Target, a bacterial nucleotidyltransferase family protein: MSNISIKPTKIQSEADITRLLQSDPWRMDVLRTAEKLNLPDWWIGAGFLRNLVWDAIEGVKSTPTRDVDLVYFDNKNIAPETDWAYDEQMKAIYPDAEWEVRNQARMHYVNNFDPYTSAEDGIAHWVETATCVAVKIENESLKYLFCHGTDDLYELIARPIPLFTQPELLPTFYDRVEKKRWREKWPRLRVEL

Starting binder: MKYKDLSEKKRKELKVFALSIIKGSKQAPLKEPTEEELEELAERVYEADKIEGPGYDLTDKDQ

Predicted starting complex, target first:
């Protein structure tokens, strides 16, 4: 993977993130497109926001994936076929993104948790603190989730949420860091427990 | 009715459902699940909520 160097930027606030987003036409187009679909309790999460912030802090433009994790919450229809139909719909509307539309209402089964109550609840169970982040747009106003705060996001730290420090789950955290090549993308990234 | 009593067709549908959960949860290892892992999750999902097809409405469960 080959990174393009840019001037590193200190990111310490929502206002800093908003400036990054508003200067990124692709991400703004993605957000506005997702708003048009207007799924119940929708957010765009994980790498969409995390990678933007970490690229800025490191001073790189990592080789982009166009992956978009659009999540929503609808416990009246948890069929995966509904999600796959949304994937195709979003691809037809905005083909310059690799849409992954996923209802959080069925995701609690994977680790036998109690049913989630919202998309935010689902996002809060993702593996790393800096991955448990999301953004949406409503009438040109950006709104954010930082389910486990912003410290690790702003400090370029990959840290598992407390759940994933358990022995049976911790290997998933290390596997993700390795397979996603985060230490190569962001050489100053620290991996901490 | 128990998961083991379901038709092969129904168990196959539940394994598709289970795979979608593994892939979509962002909480599973990045490697492909084994057939045993899929069966295990499919059984757990079925026994928890008796899901038998797509579009199941979790808000209508009897108490």
């Amino acid at each position: 993977m080959s990174n393009i160097s840019i001037k590193p930027t200190k990111i310490q606030s929502e206002a800093d993130i908003t400036r990054l987003l508003q200067s990124d036409p692709w991400r703004m187009d993605v957000l506005r497109t997702a708003e048009k679909l207007n799924l119940p309790d929708w957010w765009i999460g994980a790498g969409f926001l995390r990678n933007l912030v970490w690229d800025a802090i490191e001073g790189v433009k990592s080789t982009p994936t166009r992956d978009v994790d659009l999540v929503y919450f609808d416990n009246k229809n948890i069929a995966p076929e509904t999600d796959w139909a949304y994937d195709e719909q979003m691809k037809a509307i905005y083909p310059d993104a690799e849409w992954e539309v996923r209802n959080q209402a069925r995701m609690h089964y994977v680790n036998n948790f109690d049913p989630y109550t919202s998309a935010e609840d689902g996002i809060a169970h993702w593996v790393e603190t800096a991955t448990c982040v999301a953004v949406k747009i409503e009438n040109e106003s950006l709104k954010y989730l930082f389910c486990h705060g912003t410290d690790d996001l702003y400090e370029l730290i990959a840290r598992p949420i407390p759940l994933f420090t358990q022995p049976e789950l911790l290997p998933t955290f290390y596997d993700r860091v390795e397979k996603k090549r985060w230490r190569e993308k962001w050489p100053r990234l620290r991996v901490e427990l | 009715m128990k998961y083991k009593d379901l038709s092969e067709k129904k168990r196959k549908e539940l394994k598709v459902f289970a795979l979608s959960i593994i892939k979509g949860s962002k909480q599973a290892p990045l490697k492909e699940p084994t057939e045993e892992e899929l069966e295990e999750l499919a059984e757990r999902v079925y026994e928890a909520d008796k899901i038998e097809g797509p579009g199941y409405d979790l808000t209508d469960k009897d108490q």

All structures and binding changes here are a computational model's predictions, not observations.

## Mutant 1

Against the target, Q27E is predicted to perform far worse than the reference, the starting binder. The binder's loop residue Q27 lies against target V110, H125 and F164 and hydrogen-bonds to N111, Y116 and the H125 backbone. Glutamate adds a charge and cannot donate side-chain hydrogen bonds, which may be costly with the surrounding sequence unchanged. The mutant cannot be placed reliably.

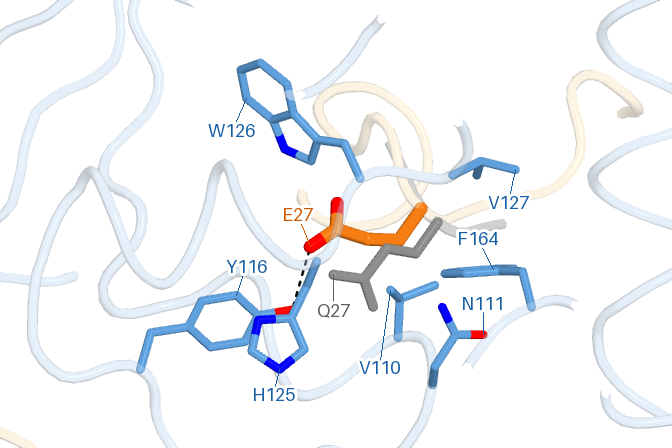
Q27E near target N111, Y116, H125 and F164, with the old side chain gray, the new one orange and target residues blue. Throughout, dashed lines are the polar contacts of just the one model drawn; the text goes by what most predictions agree on, which may be fewer bonds.

## Mutant 2

Predicted affinity after K26T+K31H+A48S+I51F stands below that of the reference. In the loop, T26 hydrogen-bonds to target W126 and V127 but gives up lysine's salt bridge to D69, while binder S25 loses its hold on target M107, V110 and W126. H31 and S48 are peripheral, and F51 meets target Y109 as isoleucine did. No substitution can be singled out.

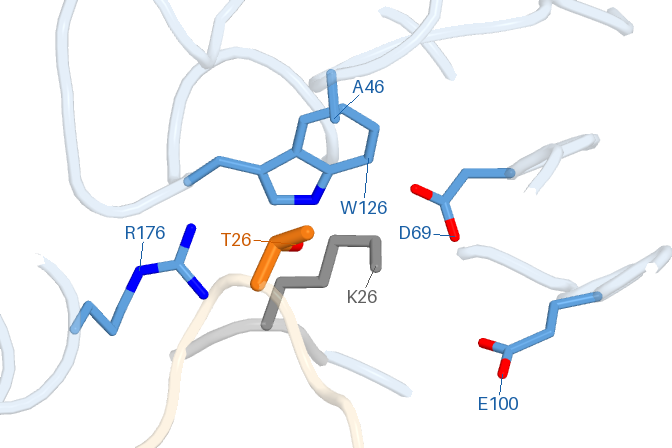
K26T with target D69 and W126.

## Mutant 3

Once V45I is introduced, the binder is expected to become neither tighter nor weaker. Either side chain rests on target Y109 from helix 2, so the extra carbon apparently adds little. Binder L41, D57 and L58 lose contacts without an evident cost.

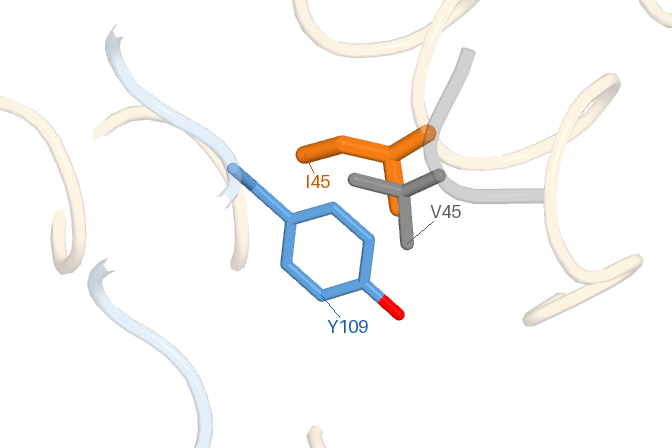
V45I beside target Y109.

## Mutant 4

On this prediction, I21A would make binding much weaker. From helix 1, I21 nestles against target R106, Y109 and V110. The mutant has no dependable placement, plausibly because alanine is too short to cover this largely hydrophobic patch.

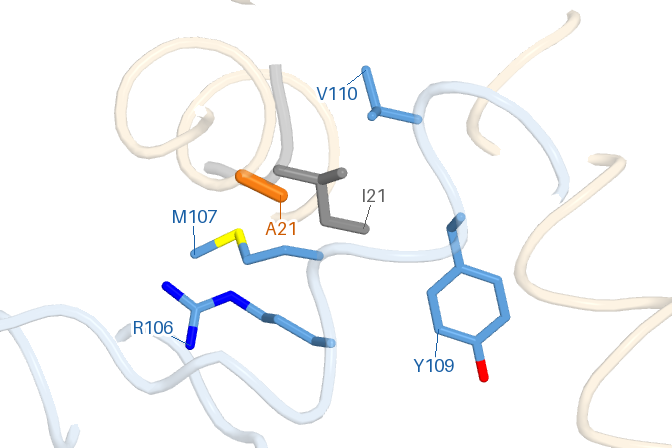
I21A laid onto the reference pose, with target R106, M107, Y109 and V110.

## Mutant 5

The P29I mutant fares far worse than the reference in the model. The binder's P29 only grazes target T172 and D175, so its contacts do not explain why the binding mode becomes uncertain. Proline restricts the backbone and may hold this loop in a useful shape.

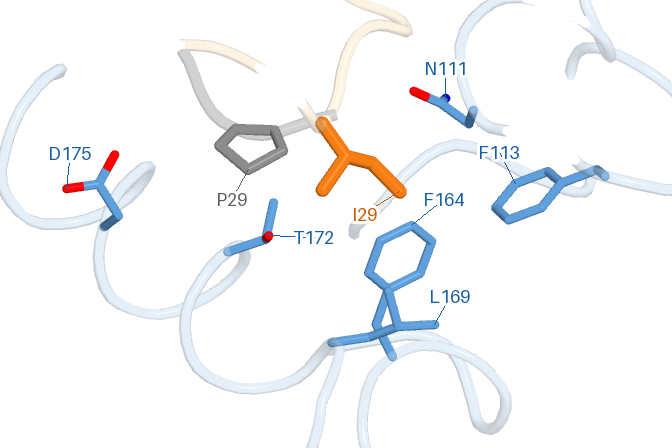
P29I near target T172 and D175.

## Mutant 6

Computed affinity after I21F+S25F+R44H+G55S falls far below that of the reference, and the complex is poorly defined. Phenylalanines replace I21 in helix 1 and S25 in the loop, both adjoining target V110, and may crowd it. Histidine may not reach the target backbone as R44 does from helix 2, while loop residue G55 had little contact to lose. These effects cannot be separated.

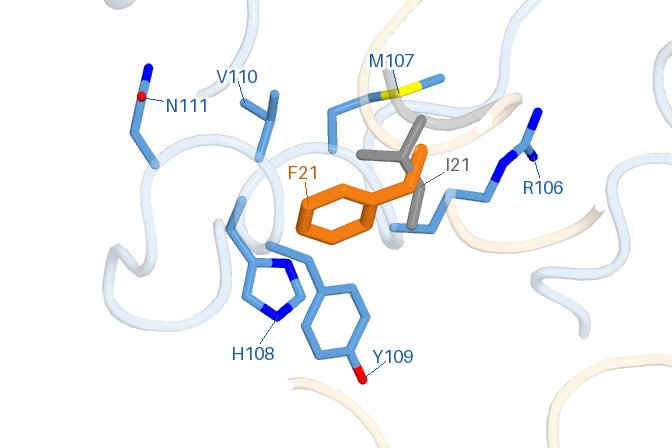
I21F laid onto the reference pose, with target R106, Y109 and V110.

## Mutant 7

With S25Q+Q27L+P29L+L58I, the design is predicted to become a much weaker binder, with no trustworthy placement. All are loop positions. Leucine cannot reproduce Q27's side-chain hydrogen bonds, glutamine adds bulk beside target M107, and the proline constraint goes. L58, which met target N75 and I78, changes its branching. Any of these could contribute.

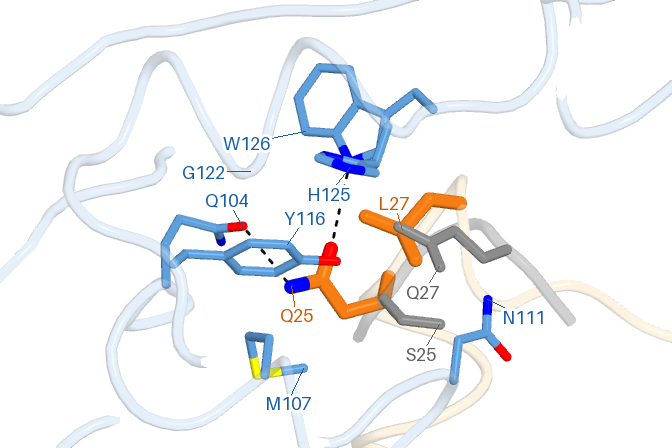
Q27L and S25Q among target M107, N111, Y116, H125 and W126.

## Mutant 8

According to the model, R44E would weaken binding greatly. R44 reaches from helix 2 to hydrogen-bond with the backbone of target Y109 and V110, and lies against N112. Backbone carbonyls need a donor, which arginine supplies and glutamate does not. That mismatch may be why the mutant finds no clear binding mode.

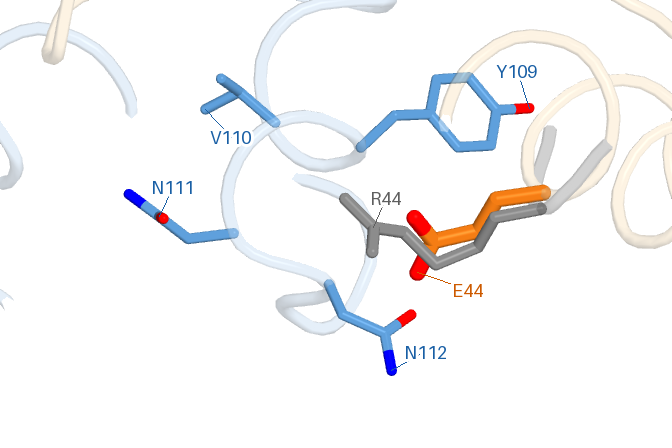
R44E laid onto the reference pose, with target Y109, V110 and N112.

## Mutant 9

Against the target, A48R is predicted to perform better than the reference. Alanine at this helix 2 position only skims target Y109. Arginine lies along that residue and hydrogen-bonds to target N112 and the F113 backbone. Its length and donor groups seem to exploit surface that alanine cannot reach, although binder L41 eases away from Y109. This mutant becomes the reference.

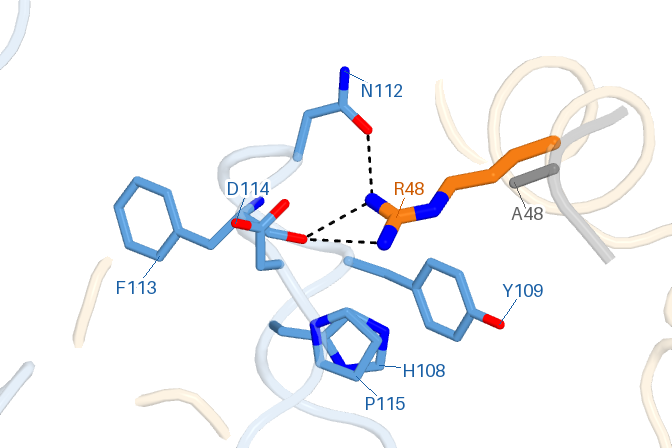
A48R with target Y109, N112 and F113.

## Mutant 10

Modelled affinity after A28L+L30I+L41E+L58F stands far below that of the reference. The binder shifts position, and none of the new residues keeps a lasting contact. In the loops, L30 had engaged target D175, R176 and K179, and L58 had engaged N75 and I78. A28 and helix 2's L41 were only fringe contacts near target V110. What drives the shift is unresolved.

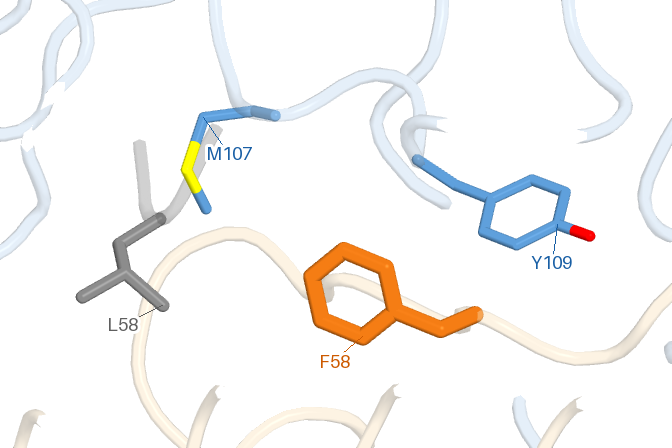
L58F with the old binder laid onto the new pose, near target M107 and Y109.

## Mutant 11

Once Q27G+L30Y+R48E+L58P is introduced, the binder is expected to become far weaker, and its position is uncertain. Glycine removes the loop side chain that bonded to target Y116, and glutamate removes R48's donors near N112 and F113. Tyrosine enlarges the residue facing target R176, while proline constrains the backbone that paired with N75. The penalty may be shared.

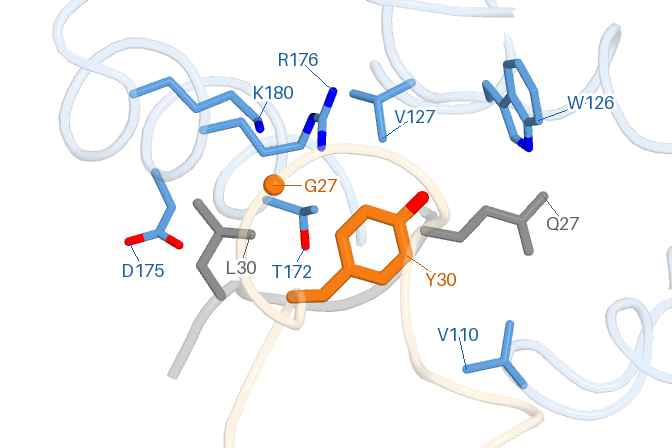
Q27G and L30Y laid onto the reference pose, with target V110, W126, D175 and R176.

## Mutant 12

On this prediction, F17I+I22V+A28L+K61H would make binding much weaker, leaving no convincing complex. In helix 1, F17 spans target I78, P80, R106 and Y109, a surface isoleucine may cover poorly. Binder I22 and A28 merely brush V110, and K61 has no persistent partner. Losing the ring is a plausible cause, but it is not isolated.

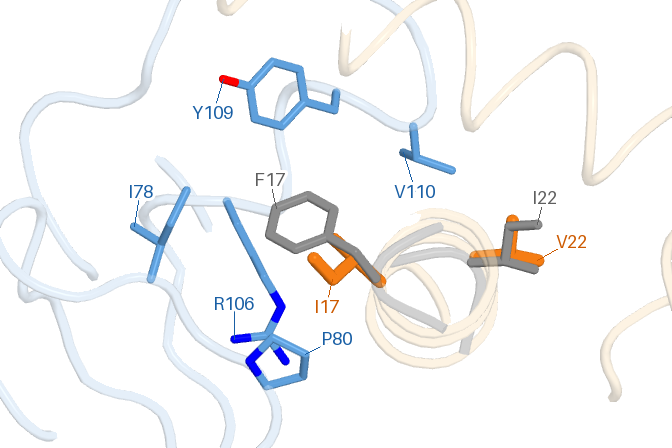
F17I and I22V laid onto the reference pose, with target I78, P80, R106, Y109 and V110.

## Mutant 13

The D57A mutant performs on par with the reference in the model. Alanine drops the loop's contact with target K76, and binder Y56, L58 and T59 lose links to target I78 or N75. Binder L30 gains a contact with K180. The contacts lost from the tail appear dispensable, and the reference stays.

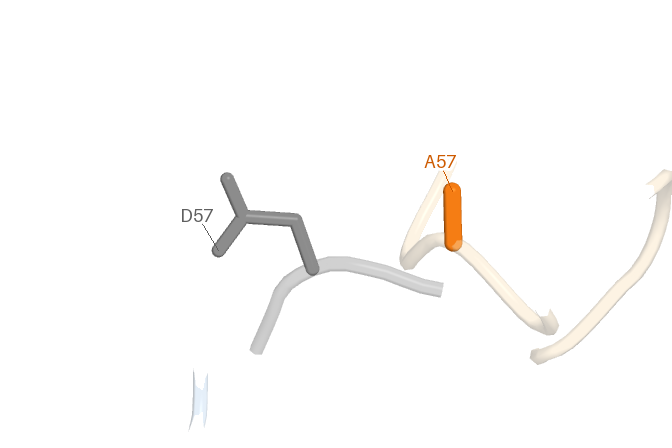
D57A with the old binder laid onto the new pose and no target residue close enough to draw.

## Mutant 14

Predicted affinity after V16T+I21K+D57E+L58F lies far below that of the reference, and the binder docks differently. In helix 1, position 16 loses target W84, while K21 abandons the Y109 and V110 patch for W84, close to the like charge of R102. Loop residues E57 and F58 relocate to target T172 and Y109, respectively. Making helix 1's hydrophobic face polar may contribute to the rearrangement.

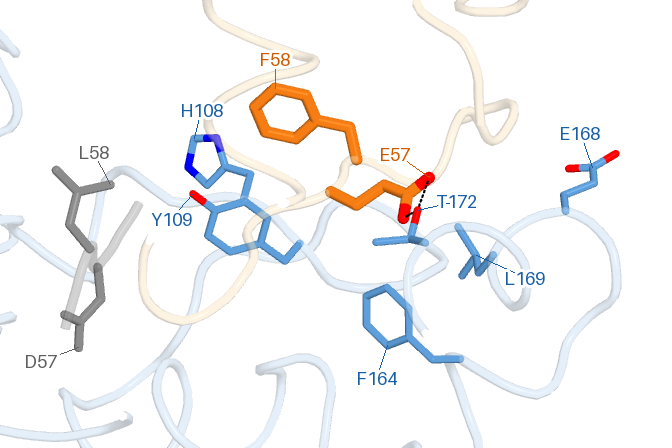
D57E and L58F with the old binder laid onto the new pose, near target Y109, F164, L169 and T172.

## Mutant 15

With P29I+L41F+R48D+P54L, the computed result is a much weaker binder that cannot be positioned reliably. P29I was already strongly unfavorable alone, and aspartate lacks R48's reach and donors toward target N112 and F113. Binder L41 made only glancing contact and loop residue P54 nothing lasting, so little can be concluded about their replacements.

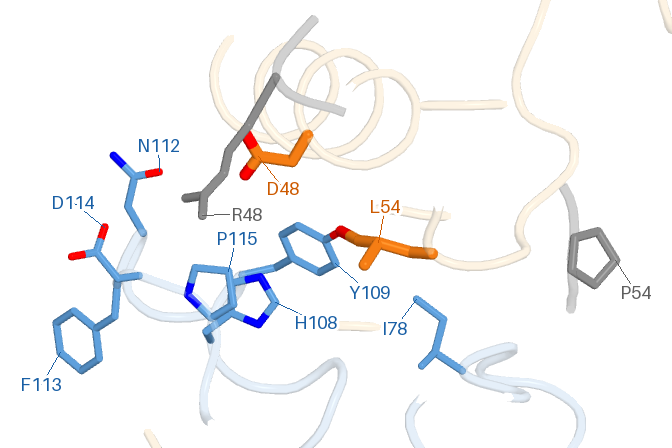
R48D and P54L with target I78, Y109, N112 and F113.

## Mutant 16

The model suggests that K26I+Q27E+L41F+D49L would make binding stronger, and this mutant becomes the reference. In helix 2, F41 now sits firmly against target Y109 and V110. L49 keeps aspartate's contact with Y109 but not its hydrogen bond, and binder E52 supplies one instead. Added hydrophobic coverage plausibly helps.

In the loop, I26 loses the salt bridge to target D69, stays against W126 and gains a backbone hydrogen bond to R176. E27 retains Y116 and F164, loses H125 and bonds to N111 through its backbone. Since Q27E was strongly unfavorable alone, its effect seems to depend on context. No single substitution can take the credit.

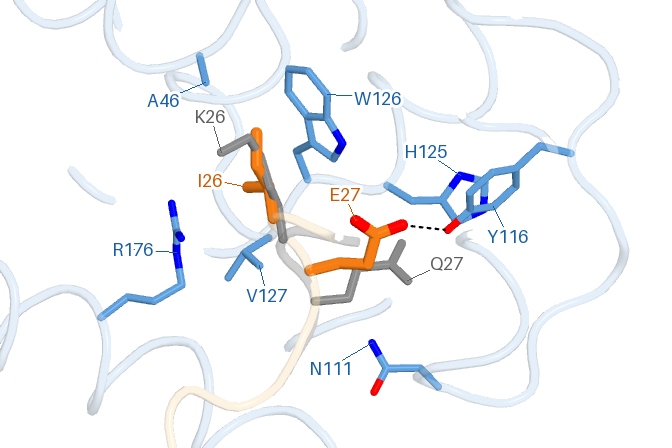
Q27E and K26I with target N111, Y116, W126 and R176.

## Mutant 17

Against the target, S25T is predicted to do worse than the reference. Threonine keeps the loop's contact with target M107 and adds V110, but binder A28 loses V110. The extra methyl may nudge the loop aside, so a new contact need not be a net gain.

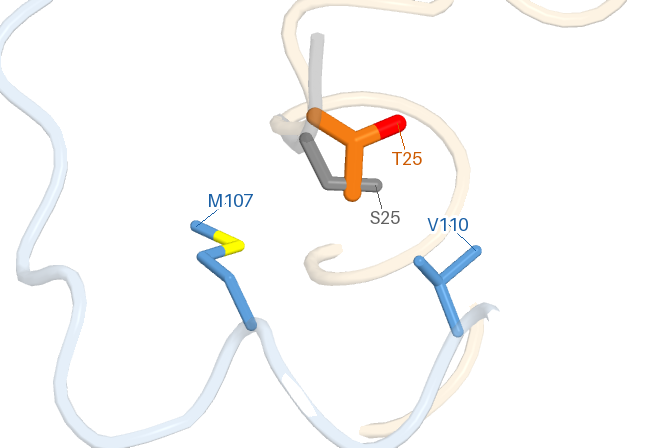
S25T beside target M107 and V110.

## Mutant 18

Computed affinity after F17V+S25G+E27T+V45I stands far below that of the reference, with no well-defined complex. Valine shrinks helix 1's contact surface for target I78, P80 and R106. In the loop, glycine removes the side chain beside M107, and threonine may fall short of Y116. V45I was neutral alone, so the other changes are likelier causes.

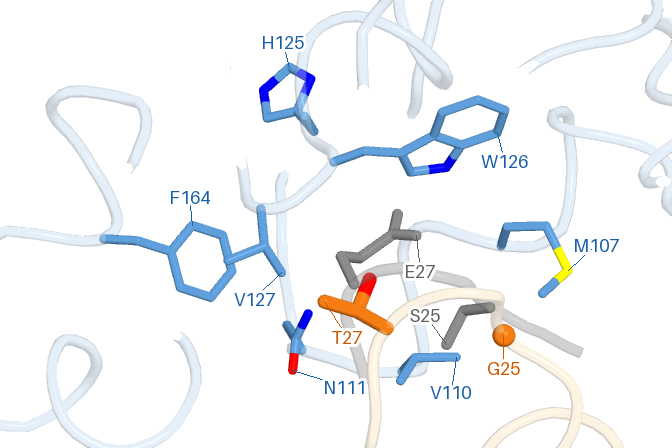
E27T and S25G with target M107, N111 and F164.

## The best design

Mutant 16 is the best design overall, carrying A48R and K26I+Q27E+L41F+D49L. It is predicted to bind more strongly than the starting binder, with a confidently modelled interface.

Final binder: MKYKDLSEKKRKELKVFALSIIKGSIEAPLKEPTEEELEEFAERVYERLKIEGPGYDLTDKDQ

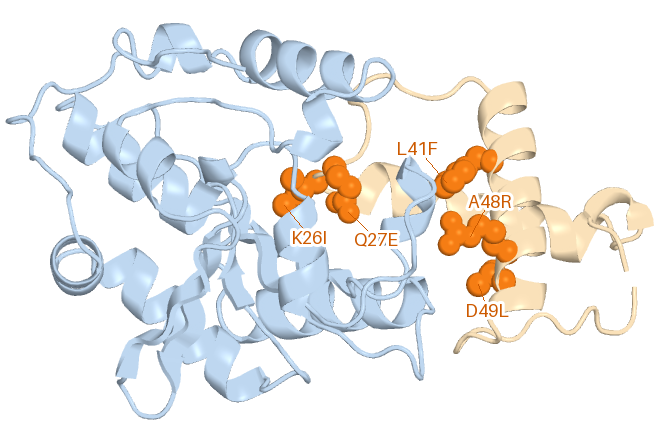
The whole final complex, with the target pale blue, the binder pale orange and side chains that differ from the start as orange spheres.

## What this target wants

The predictions favor hydrophobic coverage of target Y109 and V110, supplied by binder I21, F41, V45 and L49. I21 has direct support from a single substitution, whereas F41 and L49 improve only as part of a group. Helix 1 also places V16 on target W84, S20 in a hydrogen bond to R106 and F17 across I78, P80 and R106. Every mutant lacking that ring fares poorly, though always with other changes.

Beside this patch, the predictions favor long hydrogen-bond donors: arginine at binder 48 for target N112 and F113, and at 44, where it initially bonds to the Y109 and V110 backbone. In the binder's loop they favor a small serine at 25, proline at 29 and a side chain at 27 that reaches target Y116, either glutamine or, in the final context, glutamate. I26 rests on target W126 without needing a salt bridge, and L30 lies along D175, R176 and K179.

The predictions argue against truncating or charging binder position 21, placing acids at 44 or 48, enlarging 25 and replacing P29. V45I and D57A are tolerated but bring no predicted gain.